Student: How does this starting antibody Fv sit on its target, a DUF6883 domain-containing protein from Cyanophyceae?

Starting design: VH: QVQLQESGPGLVKPSETLSLTCTVSGFSLTDYDNHWVRQAPGKGLEWLGVIRLLGTTSYNTPFTSRLTISVDTSKNQFSLKLSSVTAADTAVYYCARSDVLVFGHWGQGTLVTVSS VL: EIVLTQSPDFQSVTPKEKVTITCRASQSVGSQLHWYQQKPDQSPKLLIKHASTLMSGIPSRFSGSGSGTDFTLTINSLEAEDAATYYCQQSNQYPLTFGQGTKLEIK

Target: MKLKEIVSDLFIDPRKLAEYALNSDNPAGSDKAIIFQRRLGFDRENYELLLAQISAKTLDAEAILGLNDKHGQRYTVDLEIVGTQGQQEIVRTGWIVEPGSNVARLVTLFVRR

The two are predicted to dock like this:
Amino acid sequence: MKLKEIVSDLFIDPRKLAEYALNSDNPAGSDKAIIFQRRLGFDRENYELLLAQISAKTLDAEAILGLNDKHGQRYTVDLEIVGTQGQQEIVRTGWIVEPGSNVARLVTLFVRR
Amino acid sequence: QVQLQESGPGLVKPSETLSLTCTVSGFSLTDYDNHWVRQAPGKGLEWLGVIRLLGTTSYNTPFTSRLTISVDTSKNQFSLKLSSVTAADTAVYYCARSDVLVFGHWGQGTLVTVSS
Amino acid sequence: EIVLTQSPDFQSVTPKEKVTITCRASQSVGSQLHWYQQKPDQSPKLLIKHASTLMSGIPSRFSGSGSGTDFTLTINSLEAEDAATYYCQQSNQYPLTFGQGTKLEIK
Repeated sequence: MKLKEIVSDLFIDPRKLAEYALNSDNPAGSDKAIIFQRRLGFDRENYELLLAQISAKTLDAEAILGLNDKHGQRYTVDLEIVGTQGQQEIVRTGWIVEPGSNVARLVTLFVRR
Repeated sequence: QVQLQESGPGLVKPSETLSLTCTVSGFSLTDYDNHWVRQAPGKGLEWLGVIRLLGTTSYNTPFTSRLTISVDTSKNQFSLKLSSVTAADTAVYYCARSDVLVFGHWGQGTLVTVSS
Repeated sequence: EIVLTQSPDFQSVTPKEKVTITCRASQSVGSQLHWYQQKPDQSPKLLIKHASTLMSGIPSRFSGSGSGTDFTLTINSLEAEDAATYYCQQSNQYPLTFGQGTKLEIK
């Protein structure tokens, strides 16, 4: 089941990428940031290139059903992402659809091993 | 409700600095990346650079030594300074807000002529 | 830098005809290709993002297709108001680049 059969739009907070997932100086996410930089070349100076691929690919990708609770229904979407030097990796993205919403909000992302 | 408006002098002498301001409304400059794009008369669109929501910048290669983009969030303004201008810098200058590097909102553009 | 080459540079078209404009990228941009319309003395207007996503408020006679290096903007049944210059733009890498433009005129 593709995510576009479930929601009509995505919400991605750019700070999720710039400050936490791609910031190697932030202790809460530094391991992920190091891997994004080493494997794909993404960092705080070019994060919108990664965001652009996620925004363009996610609705057409397969969604894996996750946990459902009072906060909403979760989905996992694996995306093939092209790095700044042509590297290819799978990035696992986590999404939540809040009750009554048709928008998926990005919650987590990391390079899948 | 989302609006961008360019302002600044329409005439600049060669070798001087071109200075423009974009005043925005309907959104916060700390929430979106904002760009400058220009168009020489009768020519196509040329991307100049971006100032990101966190304050970092990237410039198109020919402009890295001459271009500065800056922001004043308290005034809802971001600015362009292009030093050492020549006639080749005569263009309509647009400010634009991007949604993930896609330009959905543009100012009306302002013509800047570089002439003695 | 990624060079975008549009074809044709200019086309004079009869109303109601189908118009096809192409954009070729010098290297793959995936689906990071967007189309703009610019009328004389106006700012560019976003028509299509991500190769094929039609923006809200754009007439359904506009459509986009393609991926990688070859992209197409199609106008089914051209209307007089569609006389404009059309640009493609890539967002796959910095610097962001535009095609040289395709000018459409009405016969």

Tutor: All structures and outcomes here are computed predictions, and real binding may differ. Numbering is sequential along each chain.

The Fv covers a mostly helical patch. Target Glu48 forms a salt bridge with VH Arg52, hydrogen-bonds to VL Tyr94 and touches VH Leu101. On one side, VH Thr30 and Asp31 engage target Arg15. On the other, VH Val100, VL Gln32 and VL His50 lie along the target helix between Leu51 and Ala56. Each step is compared with the parent sequence, meaning the best design so far.

Student: Is VL p.Tyr94Asn predicted to bind less well than the parent sequence?

Tutor: Yes, weaker binding is predicted. Besides its hydrogen bond, this CDR-L3 tyrosine rests against target Glu48 and Leu49. The variant has no reliable modelled placement, but asparagine is probably too short to do both jobs.

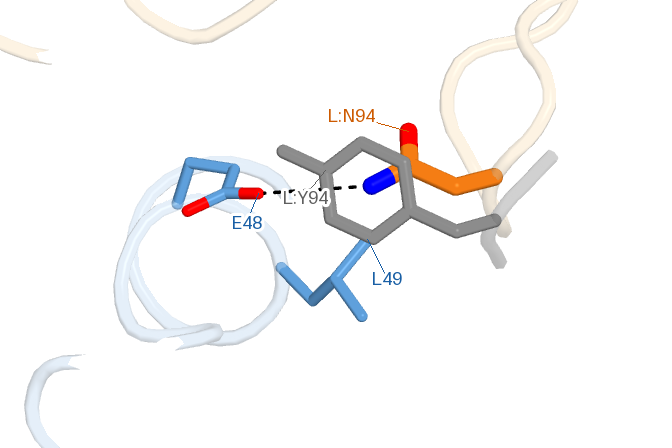
VL p.Tyr94Asn beside target Glu48 and Leu49, with the old side chain gray, the new one orange and target residues blue. In every panel, a dashed line is a polar contact in that particular model; the text goes by what most predictions agree on, which may be fewer bonds.

Student: What is the impact of VL p.Tyr94Met on predicted binding strength?

Tutor: Predicted binding strength decreases, and the binding geometry is again uncertain. Methionine is hydrophobic but has neither ring nor hydroxyl. Together, the two replacements suggest that target Glu48 and Leu49 favor tyrosine's combination of flat surface and hydrogen-bond donor.

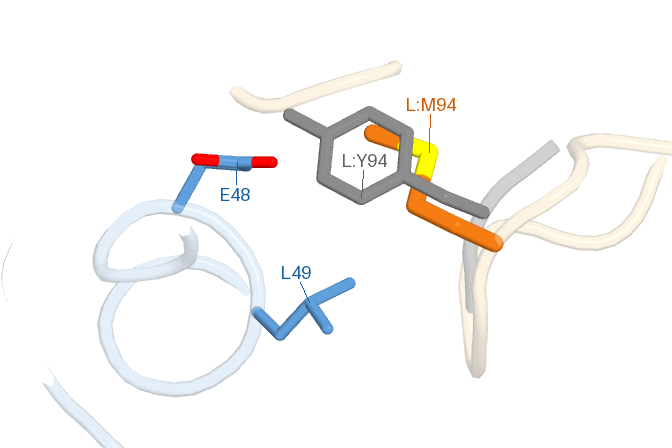
VL p.Tyr94Met beside target Glu48 and Leu49.

Student: Relative to the parent sequence, is VH p.Leu53Trp modelled as a tighter or a looser binder?

Tutor: Looser, by prediction. This CDR-H2 leucine sits against target Pro14, a natural nonpolar pairing. Tryptophan may be too bulky there, though no dependable structure shows what it does.

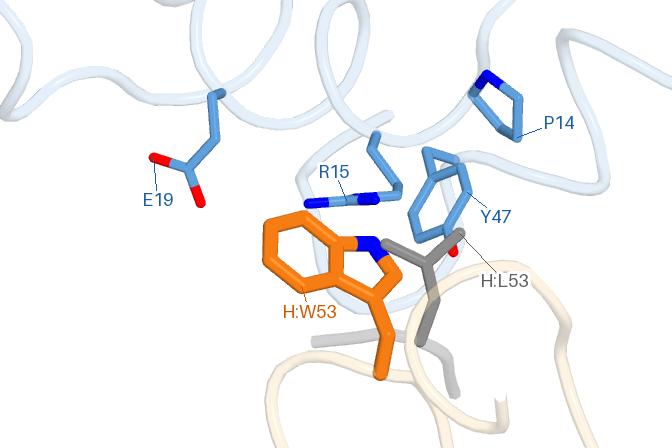
VH p.Leu53Trp with target Pro14, Arg15, Glu19 and Tyr47.

Student: Is VH p.Ser58Tyr together with VH p.Leu101Ser expected to weaken binding?

Tutor: Yes, weaker binding is expected. In the parent sequence, Ser58 in CDR-H2 only grazes target Glu45, while Leu101 in CDR-H3 leans on target Glu48. The variant cannot be placed with confidence. Lost leucine packing or added tyrosine bulk could be responsible, and this step cannot separate them.

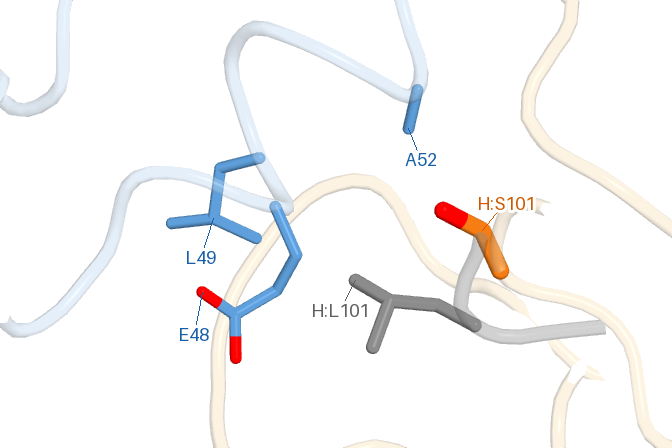
VH p.Leu101Ser, overlaid on the parent sequence's pose, with target Glu48, Leu49 and Ala52.

Student: How does VH p.Val100Arg affect computed binding strength?

Tutor: Computed binding strength decreases. This CDR-H3 valine covers target Leu51 and Ala52. Arginine's contacts are uncertain, but a long, charged side chain is plausibly a poor match for that nonpolar patch.

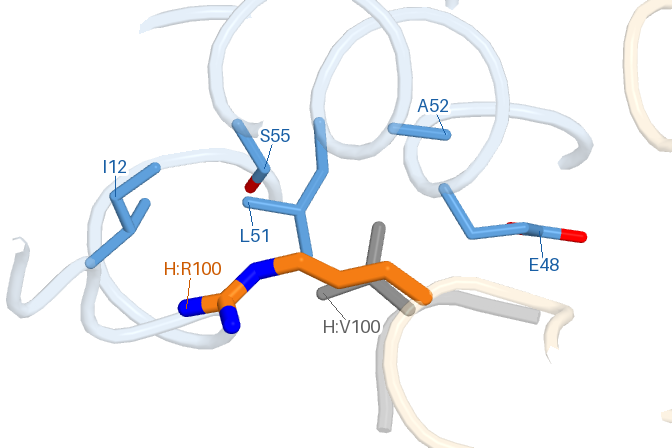
VH p.Val100Arg with target Ile12, Glu48, Leu51, Ala52 and Ser55.

Student: In the predictions, is VH p.Thr56His tighter or looser than the parent sequence?

Tutor: It is predicted to be looser. Threonine in CDR-H2 lies against Glu45 in a target loop. The histidine variant settles into no trustworthy arrangement, so crowding by its ring is only a possibility.

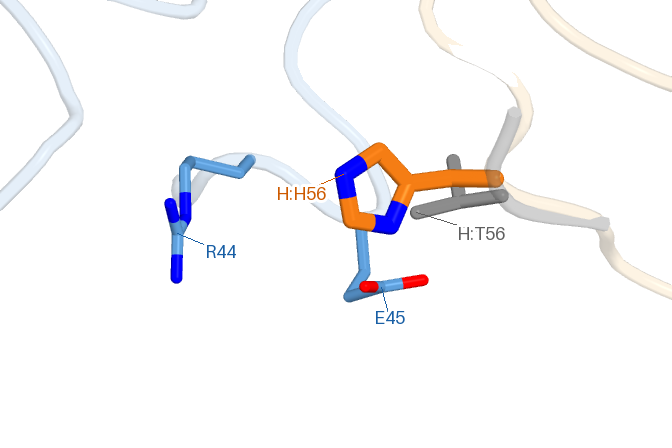
VH p.Thr56His near target Arg44 and Glu45.

Student: Would weaker binding be expected from VL p.Gln32Thr?

Tutor: Yes, that is the prediction. This CDR-L1 glutamine touches target Ala52 and hydrogen-bonds to its backbone. The variant's placement is unclear. In this parent sequence, the shorter threonine may give up contacts that its neighbors cannot make up for.

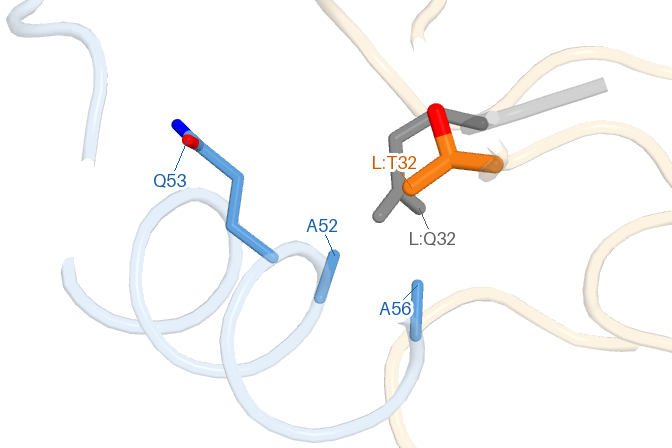
VL p.Gln32Thr with target Ala52, Gln53 and Ala56.

Student: What does VH p.Thr56Tyr do to modelled binding strength?

Tutor: Predicted strength falls, and no reliable picture emerges of what replaces threonine's contact with target Glu45. Since histidine also fares worse, I infer that large rings fit poorly beside this loop.

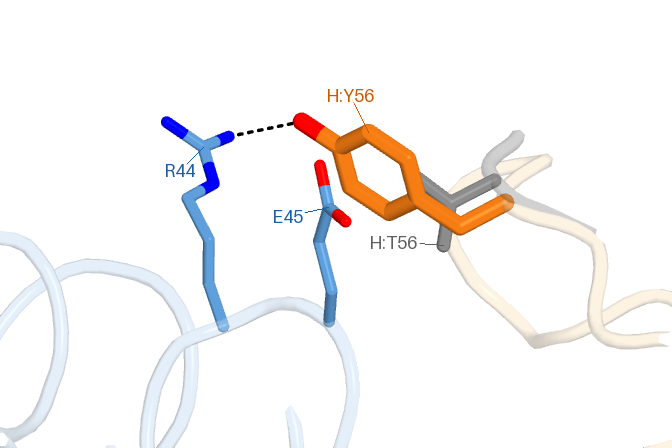
VH p.Thr56Tyr near target Arg44 and Glu45.

Student: Is VL p.His50Tyr predicted to make a tighter or a looser binder?

Tutor: A looser one, as modelled. The CDR-L2 histidine rests on target Ser55 and Ala56. Such small residues let a helix approach closely, perhaps leaving little room for tyrosine, but the variant's structure is too uncertain to tell.

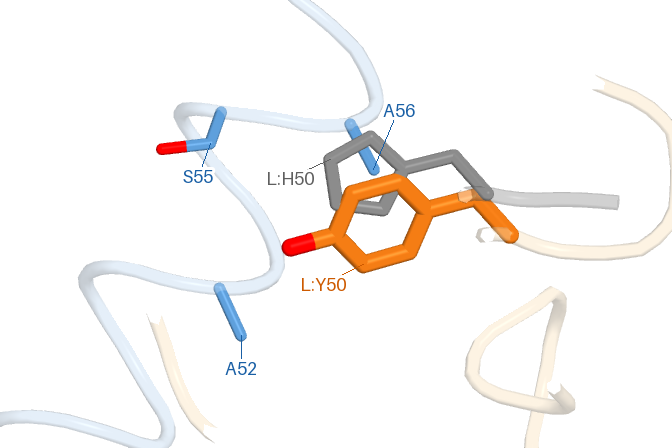
VL p.His50Tyr with target Ala52, Ser55 and Ala56.

Student: Is VH p.Asp33Phe predicted to bind less well than the parent sequence?

Tutor: Yes, weaker binding is expected, with no well-defined complex. This CDR-H1 aspartate sits near the like charge of target Glu48, but also hydrogen-bonds to target Tyr47. Phenylalanine removes the charge, yet losing that bond or adding bulk may outweigh any relief.

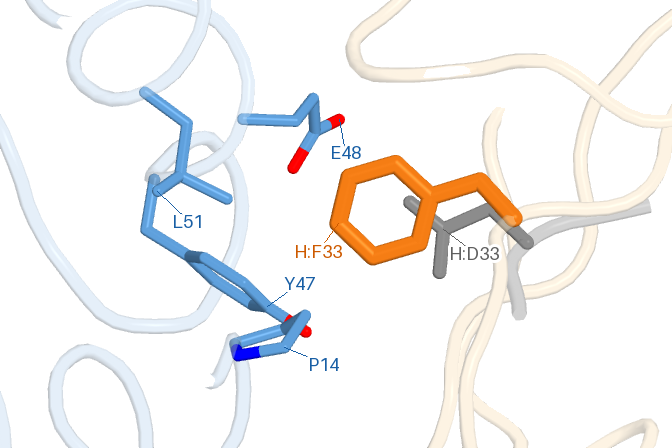
VH p.Asp33Phe with target Pro14, Tyr47, Glu48 and Leu51.

Student: What is the impact of VL p.Asn92Leu?

Tutor: Predicted binding strength increases greatly. The CDR-L3 asparagine hardly reaches target Leu49, whereas leucine lies against target Gln53. VL Gln32 also comes to rest on Gln53, giving up its hydrogen bond and packing with target Ala52. Even a polar residue like Gln53 has a carbon stem to pack against, which may explain the gain. This variant becomes the parent sequence.

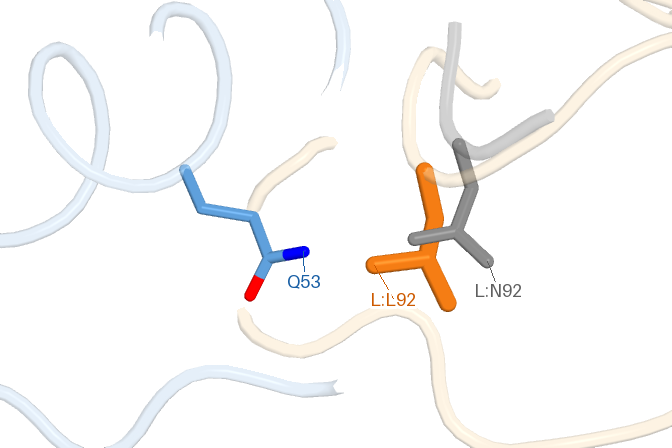
VL p.Asn92Leu beside target Gln53.

Student: With both VH p.Val100Ile and VL p.Gln32Leu, is computed binding tighter or looser?

Tutor: Tighter, by prediction. VH Ile100 keeps valine's contacts with target Leu51 and Ala52 and, one carbon larger, also reaches Ile12. VL Leu32 keeps glutamine's contacts with target Gln53 and Ala56 and adds Ala52. Broader nonpolar contact probably helps, though neither replacement can take the credit alone. Both carry forward.

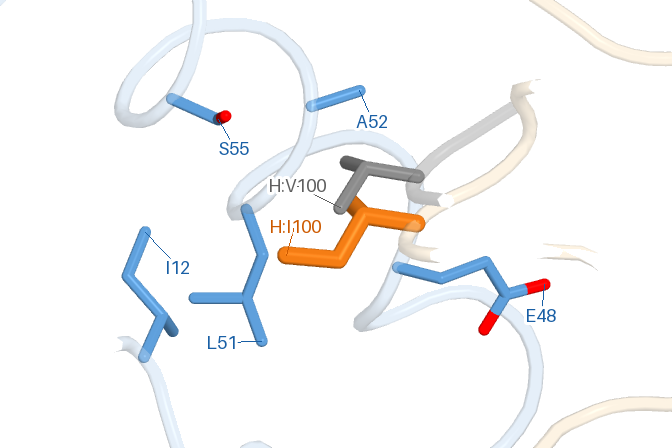
VH p.Val100Ile with target Ile12, Glu48, Leu51, Ala52 and Ser55.

Student: Is weaker binding predicted for VL p.Ser91Val than for this parent sequence?

Tutor: No, far better binding is predicted. Serine in CDR-L3 brushes target Leu49 and Ala52, and valine brushes only Leu49, so its own contacts do not explain the result. However, VH Ile100 gains contact with target Pro14, and VH Leu101 with target Ala52. Valine may act indirectly by settling CDR-H3 against the target. It joins the parent sequence.

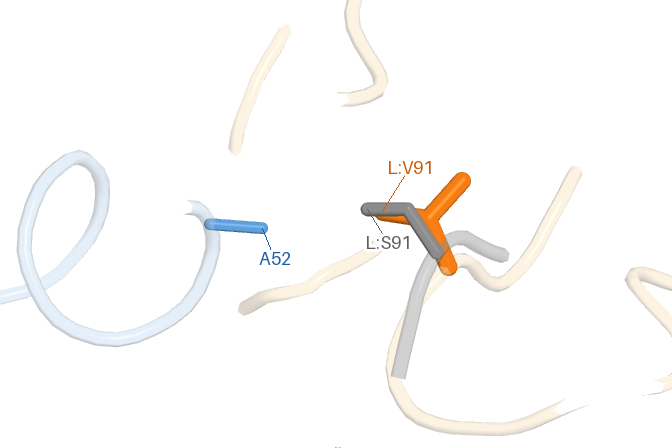
VL p.Ser91Val near target Ala52.

Student: How does VL p.Leu32Thr affect expected binding strength?

Tutor: Predicted strength is about the same. Threonine keeps the contact with target Gln53 but loses Ala52 and Ala56. Threonine here fares worse than glutamine in the starting design, so the replacements elsewhere may have made this position less important. The parent sequence keeps leucine.

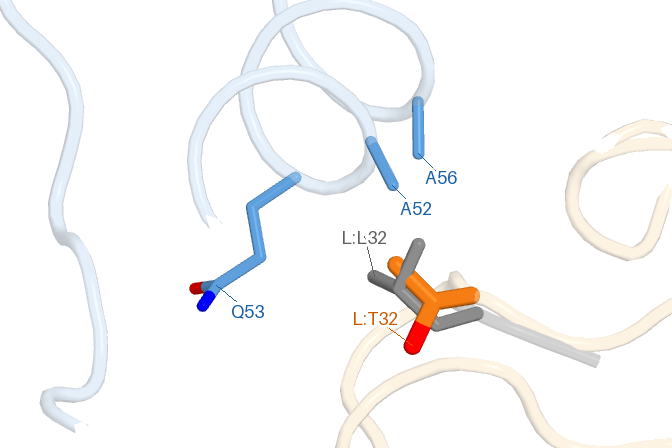
VL p.Leu32Thr with target Ala52, Gln53 and Ala56.

Student: Is VH p.Thr56Ala modelled as a tighter or a looser binder?

Tutor: Neither, as computed affinity roughly matches the parent sequence. Alanine still touches target Glu45, suggesting that threonine's hydroxyl is dispensable. That fits a preference for small side chains, although the histidine and tyrosine variants have a different parent sequence. Threonine stays.

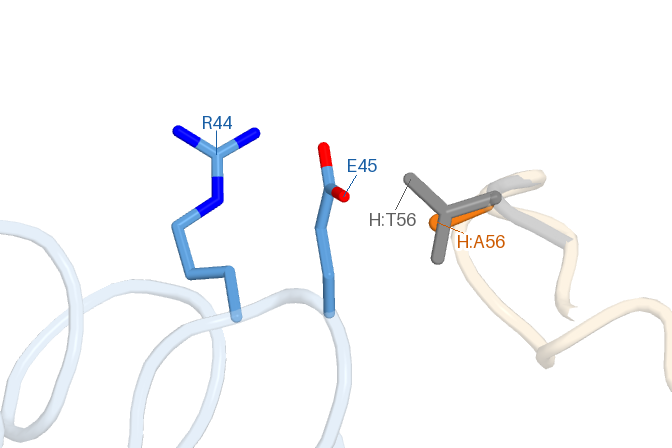
VH p.Thr56Ala near target Arg44 and Glu45.

Student: Which design ranks best overall?

Tutor: The one carrying VH p.Val100Ile with VL p.Gln32Leu, p.Ser91Val and p.Asn92Leu. Its interface is confidently modelled, and it is predicted to bind far better than the start.

Its sequence is: VH: QVQLQESGPGLVKPSETLSLTCTVSGFSLTDYDNHWVRQAPGKGLEWLGVIRLLGTTSYNTPFTSRLTISVDTSKNQFSLKLSSVTAADTAVYYCARSDILVFGHWGQGTLVTVSS VL: EIVLTQSPDFQSVTPKEKVTITCRASQSVGSLLHWYQQKPDQSPKLLIKHASTLMSGIPSRFSGSGSGTDFTLTINSLEAEDAATYYCQQVLQYPLTFGQGTKLEIK

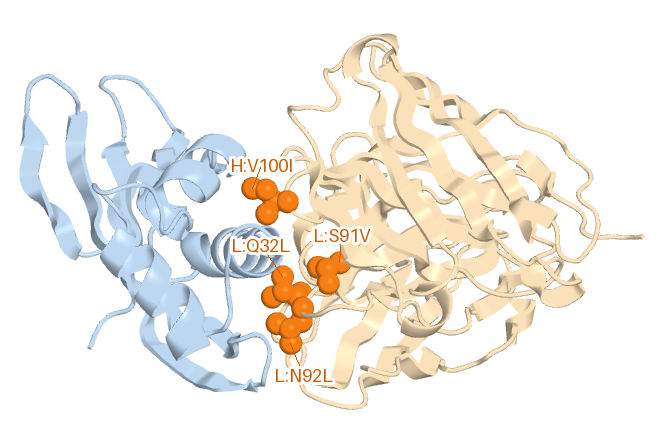
The whole final complex, with the target pale blue, the binder pale orange and side chains that differ from the start as orange spheres.

Student: What does this target want from a binder?

Tutor: The predictions favor a polar core flanked by aliphatic packing. In the core, VH Arg52 and VL Tyr94 hold target Glu48, while VH Asp33 bonds to target Tyr47. Beside it, VH Ile100 covers target Ile12, Pro14, Leu51 and Ala52, and VH Leu53 also meets Pro14. Leucines at VH 101 and VL 92 lie along the target helix, and valine at VL 91 seems to help indirectly. With those in place, VL 32 accepts leucine or threonine, and VH 56 threonine or alanine.

The predictions disfavor rings at VH 33, 53 and 56, tyrosine in place of VL His50, arginine at VH 100, and asparagine or methionine in place of VL Tyr94. They favor keeping the polar core and adding modest, branched hydrophobic side chains around target Ala52 and Gln53.